# Minibinder variants against a Rhodobacterales amidohydrolase family protein

The target was an amidohydrolase family protein from Rhodobacterales.

Target sequence: MTTPLGIIDAHVHVFEPKKFPYATKRNYTPGEATAENLRNHMLRIGADKVVIVQPSPYGADNQATVQAVEILGQDVARAIAVIDPERTAPEFVSSLWHSGVRGVRANLKTSGQTGIDTARRQLEQLADRLSGTDMALQIFLPADVIVELKDTIRGLGRLTILDHFAGLKIGDPNFSSTLDGLQEVLVLPNVVLKVSGSVRATDYADTPVAMEPFIPALFDAAKDRIVWGSDWPHTGKSSERAARPLSEIEPFMEIDDAKSLGYIREWCRSEAEFRNITYGTSKEIYGF

Starting minibinder: MSKVIKEYLEMVMKPSPEGRKALRRIYYLLKKEFPDDKPSELYELLYDFMMWLDSVDGEASERYYELSDEELSELIREFRKARGR

Folding the sequences together gives this model.
Amino acid sequence: MTTPLGIIDAHVHVFEPKKFPYATKRNYTPGEATAENLRNHMLRIGADKVVIVQPSPYGADNQATVQAVEILGQDVARAIAVIDPERTAPEFVSSLWHSGVRGVRANLKTSGQTGIDTARRQLEQLADRLSGTDMALQIFLPADVIVELKDTIRGLGRLTILDHFAGLKIGDPNFSSTLDGLQEVLVLPNVVLKVSGSVRATDYADTPVAMEPFIPALFDAAKDRIVWGSDWPHTGKSSERAARPLSEIEPFMEIDDAKSLGYIREWCRSEAEFRNITYGTSKEIYGF
Amino acid sequence: MSKVIKEYLEMVMKPSPEGRKALRRIYYLLKKEFPDDKPSELYELLYDFMMWLDSVDGEASERYYELSDEELSELIREFRKARGR
Repeated sequence: MTTPLGIIDAHVHVFEPKKFPYATKRNYTPGEATAENLRNHMLRIGADKVVIVQPSPYGADNQATVQAVEILGQDVARAIAVIDPERTAPEFVSSLWHSGVRGVRANLKTSGQTGIDTARRQLEQLADRLSGTDMALQIFLPADVIVELKDTIRGLGRLTILDHFAGLKIGDPNFSSTLDGLQEVLVLPNVVLKVSGSVRATDYADTPVAMEPFIPALFDAAKDRIVWGSDWPHTGKSSERAARPLSEIEPFMEIDDAKSLGYIREWCRSEAEFRNITYGTSKEIYGF
Repeated sequence: MSKVIKEYLEMVMKPSPEGRKALRRIYYLLKKEFPDDKPSELYELLYDFMMWLDSVDGEASERYYELSDEELSELIREFRKARGR
């Protein structure tokens, strides 16, 4: 008897504001998306495992994310945390690992600065705090910044996951040169491309199709170091947040994740590539 | 946005799903024949190849998505010779 391979959704968020209040300094207020809601999402797309990524409204308070791993079980869920490298004791990093955390997302946007030197220093501080662990780093930065950080990323000494198509944005004024520079980052053996959140890469309404022309370049460079995530429950875009008061709940975007997976399958050159991107590679990276 | 990227987007946004899949196959086949070229250069070659194909074989240009990888590879090699590369 063979067990069919399922899907690992490597990028989801949970929100339980009644039990775990959001940080007072946040950019938006999402509605509820619980571990039970996540189970329903998993059923809809055929996912048997997830990676729960710390969302920005919680800052460095990982309690909701870690509880969701505990509820689902570590055979089903892993997490990506956020830490403050200056205030986090090594013992706390060890406790996160034992709770199912397998990486740390760099919280670079909340510093109020995305300059190259600031990003470099923050990444190096995080890597330093994670010394002696197998924790990955996870980054969401503009692709042109990622290109400028190539040598830093090469030297981080750990897997470095680039969220949401490595920060590519169609329409950027230097898109062609950024795409060429991104090849040089994606070929690095410690770099992992996360194909997720296509709505963040374009202003076009049909966002998965808009990314499609550039998929061959990305997949050729990243080779077998590609993972998929839905970005469920699909929080809104940063460009729309300045006008909404924090007392108002930002609705989730209505995105058909099964249809999104269909585009992933269409982009793959083989069934084996699809199985790796949606299961095998994430199983290896997140230690399932 | 560069002319190459804009023109590639227009090709992809028009074709059927089968056509879009074939254009992705052609990118990878071009990478094999032009292995030192950067992504922006390969997208430019993709556009140039499709224009060349239309000029030398209109039927193949209209039905490119029905061609096998072997047939496309042979046409790409002819294209390479025509460019003096």

Every structure and binding outcome here was computed, and none was measured.

## Tyr43Arg

Tyr43, on the binder's third helix, lay against target Leu179, Pro213, Phe214 and Ala217 and hydrogen-bonded to the Pro213 backbone. Arginine in its place was predicted to impair binding severely relative to the starting design. No reliable bound arrangement emerged, probably because a flexible, charged side chain was a poor substitute for a ring among these nonpolar residues.

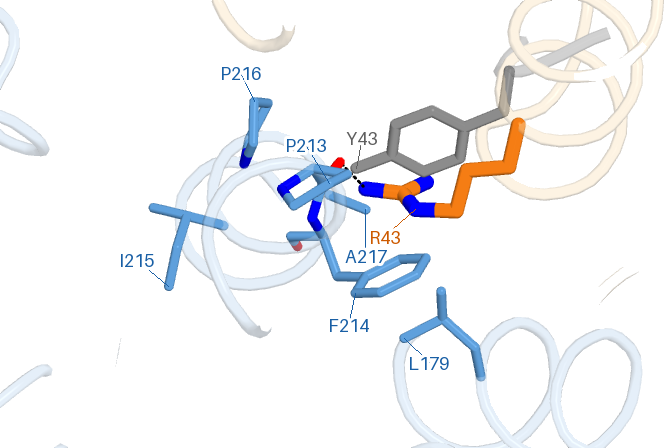
Tyr43Arg, with the old side chain gray, the new one orange, and target residues, including Leu179, Pro213 and Phe214, blue. Here and below, any dashes link polar atoms that lie close in one sampled model; the text follows the consensus of the predictions, so the two can differ.

## Arg24Trp

On helix 2, binder Arg24 formed a salt bridge with target Glu212, hydrogen-bonded to the Glu266 backbone and touched Pro216 and Trp267. The tryptophan variant underperformed the starting design in silico. The indole reached the same residues and bonded to the Glu212 backbone, but this apparently could not repay the loss of arginine's polar interactions.

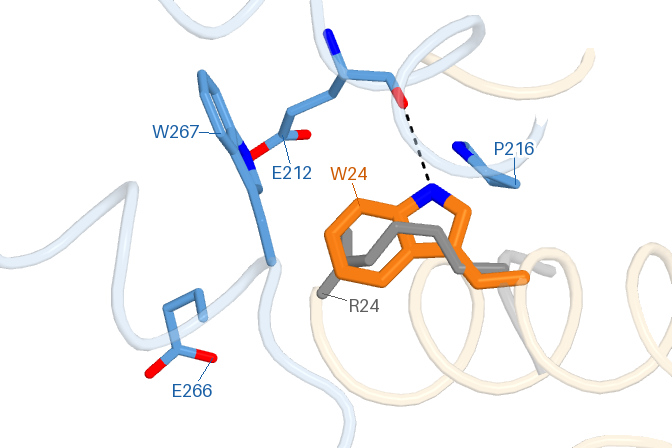
Arg24Trp beside target Glu212, Pro216, Glu266 and Trp267.

## Tyr28Asp

A turn along, binder Tyr28 rested on target Pro216 and Arg269. Mutation to aspartate was predicted to weaken binding. The short side chain only grazed those residues, and binder Arg24 lost its contact with target Trp267. Reach seemed to matter more than a charge complementary to Arg269.

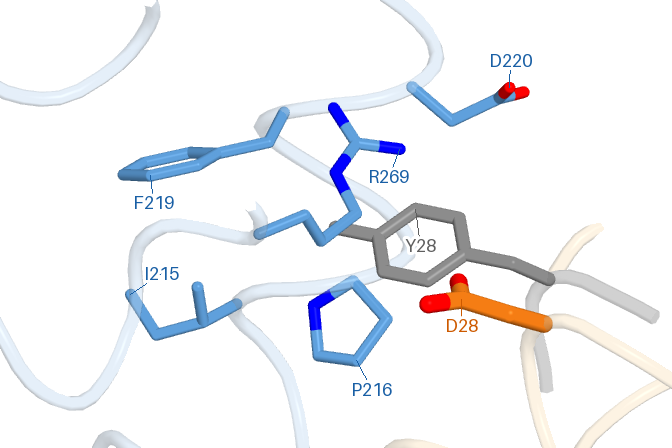
Tyr28Asp near target Pro216, Asp220 and Arg269.

## Tyr8Phe

This mutation removed the hydroxyl from binder Tyr8, which touched target Pro213 from helix 1. Predicted binding was essentially unchanged, and the starting design was kept. The ring now met target Phe214 instead, suggesting an even trade of nonpolar contacts.

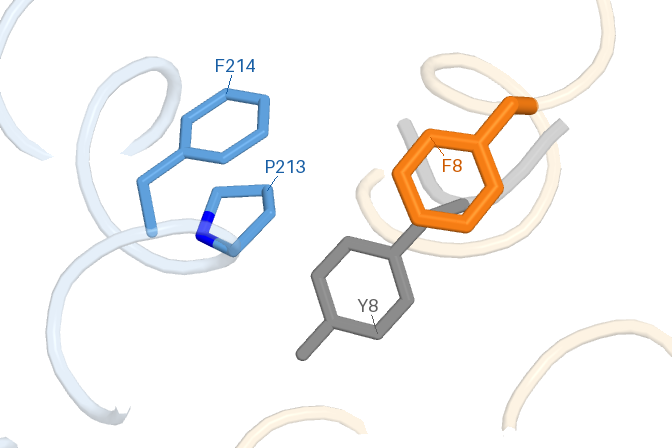
Tyr8Phe beside target Pro213 and Phe214.

## Arg24Glu

Glutamate reversed the charge of binder Arg24, the salt-bridge partner of target Glu212. In silico, the variant underperformed the starting design by a wide margin. It could not be placed on the target with confidence, plausibly because an attraction to Glu212 had become a repulsion.

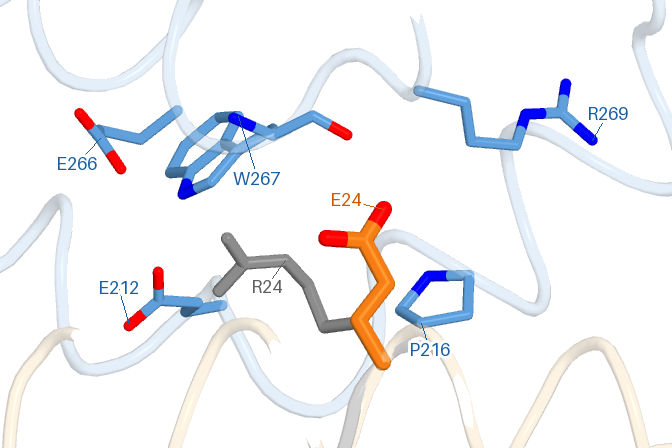
Arg24Glu laid onto the earlier design's pose, near target Glu212, Glu266 and Trp267.

## Val12Phe

Binder Val12, on helix 1, touched only target Pro213. Phenylalanine here was predicted to improve binding, and this variant became the best design so far. The ring kept Pro213 and extended to target Glu212, probably covering surface that valine was too short to reach.

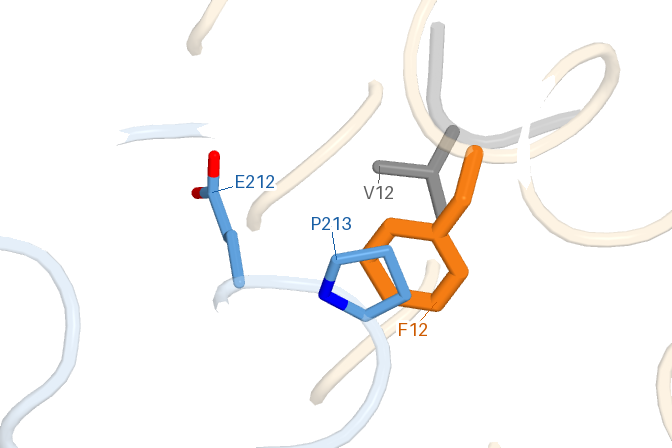
Val12Phe beside target Glu212 and Pro213.

## Arg20Met

In the Val12Phe design, binder Arg20 on helix 2 also made a salt bridge to target Glu212. Replacing it with methionine was predicted to impair binding. Methionine lay against Glu212 but could not pair with its charge, which likely explained the cost.

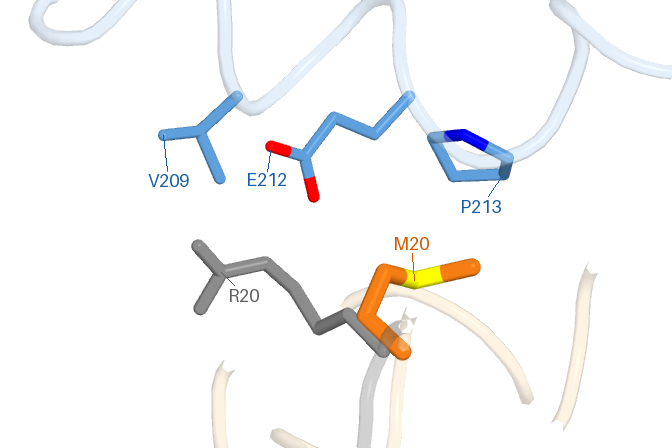
Arg20Met near target Val209, Glu212 and Pro213.

## Tyr65Asp

Binder Tyr65, on helix 4, had no consistent contact with the target. With aspartate there, the variant ran level with the best design so far in silico and was not kept. Aspartate made no lasting contact either, as expected of a position outside the interface.

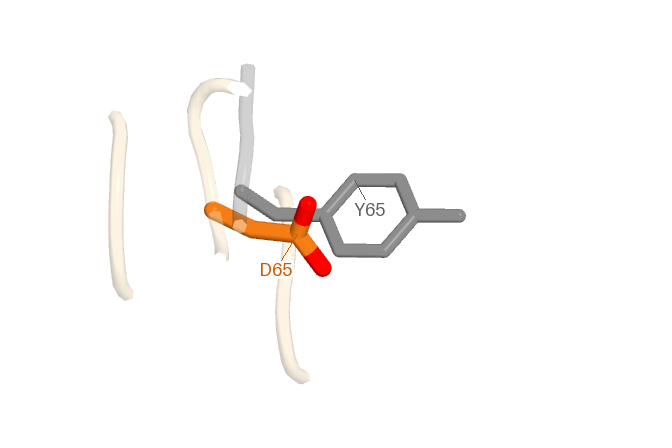
Tyr65Asp, with no target residue close enough to be drawn.

## Tyr27Leu

From helix 2, binder Tyr27 covered target Pro216 and Ala217. The leucine variant underperformed in silico. It retained Pro216 but lost Ala217, suggesting that hydrophobicity alone was insufficient and that the ring's span mattered. A new contact between binder Met1 and target Tyr204 evidently did not compensate.

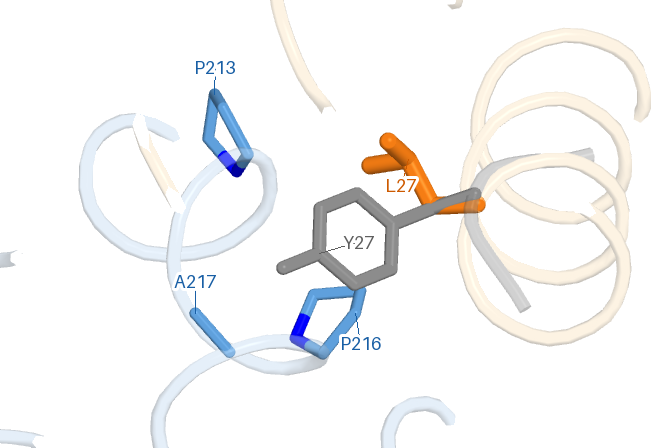
Tyr27Leu near target Pro213, Pro216 and Ala217.

## Arg24Leu

Leucine put a nonpolar side chain where binder Arg24 had bonded to target Glu212 and the Glu266 backbone. Binding was predicted to weaken. Leucine still touched target Glu212, Pro216 and Trp267, so the missing salt bridge and hydrogen bond were the likely cause.

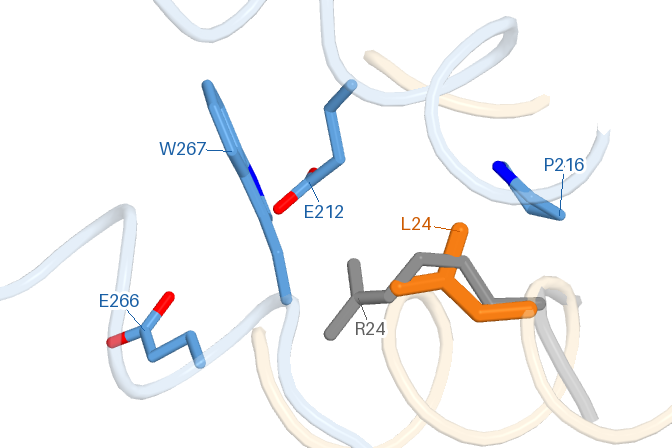
Arg24Leu beside target Glu212, Pro216, Glu266 and Trp267.

## Arg24Pro

Proline then replaced the same helical arginine, with its links to target Glu212, Pro216, Glu266 and Trp267. This mutation was predicted to weaken binding greatly. Of those contacts only Pro216 remained, and the binder shifted on the target. Besides removing the charge, proline may have distorted helix 2, since it lacks a backbone amide hydrogen.

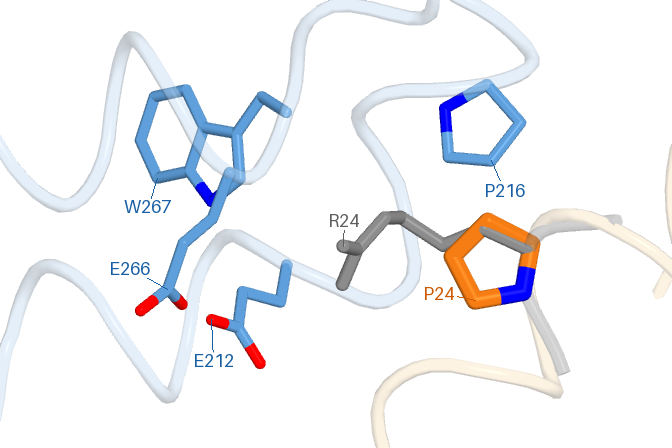
Arg24Pro near target Glu212, Pro216, Glu266 and Trp267.

## Tyr28Gly

Glycine removed the side chain with which binder Tyr28 leaned on target Pro216 and Arg269. The variant underperformed the best design so far in silico. Position 28 no longer held any stable contact. As with aspartate, lost ring packing was the simplest explanation, though glycine also tends to loosen helices.

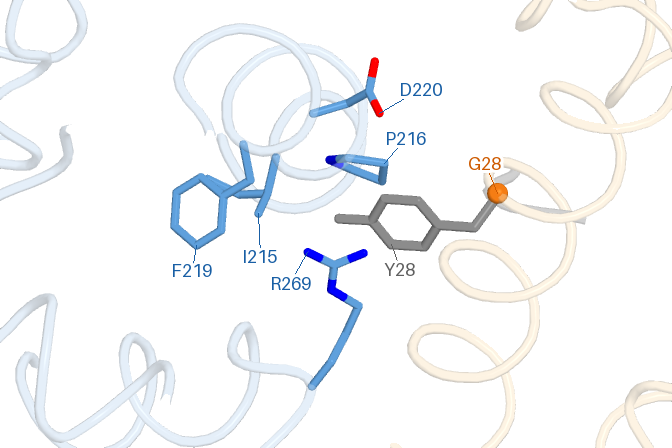
Tyr28Gly near target Pro216, Asp220 and Arg269.

## Ser55Arg

Binder Ser55 sat on helix 3 without persistently touching the target. Arginine was predicted to strengthen binding, making Val12Phe + Ser55Arg the best design so far. Arg55 found no regular target partner either. Elsewhere, binder Tyr8 gained a contact with target Phe214, and binder Tyr43 a hydrogen bond to the backbone of target Ala217. The effect may have been indirect, perhaps involving long-range attraction to the site's acidic residues, but the contacts did not establish a cause.

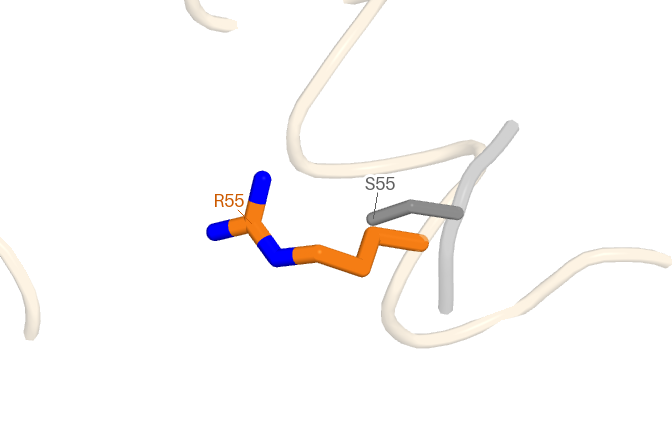
Ser55Arg, with no target residue near enough to appear.

## Pro15Ala

Binder Pro15, in the loop between helices 1 and 2, had no sustained target contact. The alanine variant outperformed the best design so far in silico, and the mutation was carried forward with Val12Phe + Ser55Arg. Ala15 did not engage the target itself, but binder Met13 gained target Tyr204 and Ala210, and binder Arg20 gained target Val209. Meanwhile, binder Ile5 and Tyr8 lost target Phe175 and Phe214, respectively. Relieving proline's backbone constraint may have let the flanking residues settle more favorably.

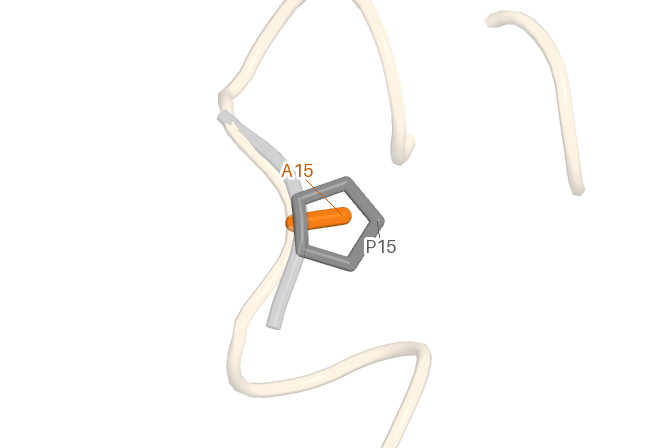
Pro15Ala, with no target residue within drawing distance.

## Arg20Glu

Binder Arg20 now touched target Val209 as well as pairing with Glu212. Mutation to glutamate was predicted to impair binding sharply. The complex could no longer be modelled with confidence. Repulsion from Glu212 would explain why charge reversal cost more than neutral methionine had.

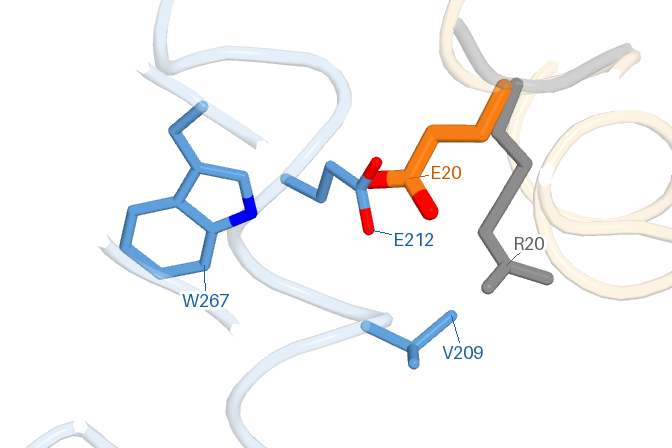
Arg20Glu laid onto the earlier design's pose, near target Val209, Glu212 and Trp267.

## Met13Lys

Binder Met13, on helix 1, lay against target Tyr204, Val209 and Ala210. Lysine left predicted binding about the same, and methionine was retained. Lys13 had no stable target contact, and binder Tyr8, Leu9 and Arg20 lost target Pro213, Tyr204 and Val209, respectively. The contacts did not explain why these losses were tolerated.

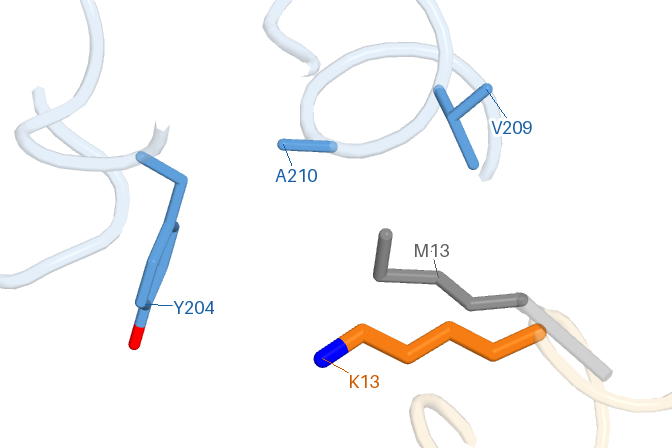
Met13Lys near target Tyr204, Val209 and Ala210.

## Val12Phe + Pro15Ala + Ser55Arg

The best design overall carried these three mutations and far outperformed the starting design in silico, with a confidently predicted interface.

Final sequence: MSKVIKEYLEMFMKASPEGRKALRRIYYLLKKEFPDDKPSELYELLYDFMMWLDRVDGEASERYYELSDEELSELIREFRKARGR

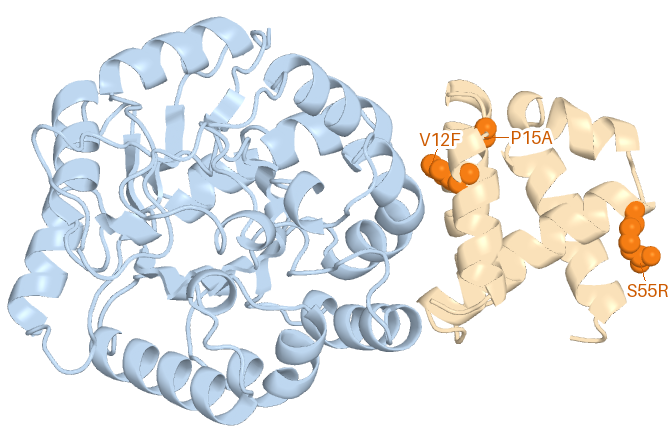
The whole final complex, with the target pale blue, the binder pale orange and the Val12Phe + Pro15Ala + Ser55Arg side chains as orange spheres.

The predictions favored a binder that covered the target's nonpolar Pro213, Phe214, Pro216 and Ala217 with aromatic rings: tyrosine at binder positions 27, 28 and 43, phenylalanine at 12, and either at 8. Beside that patch, they favored arginine at binder positions 20 and 24, both paired with target Glu212. Binder Lys31 also paired with target Asp220, and binder Lys38, Pro39 and Ser40 gathered around target Asp180, although no variant tested these positions.

Away from direct contact, the predictions preferred binder Ala15 and Arg55, and were indifferent to aspartate at 65. The changes they argued against were smaller side chains at 27 or 28, neutral ones at 20 or 24, and above all glutamate at 20 or 24, proline at 24, and arginine in place of Tyr43.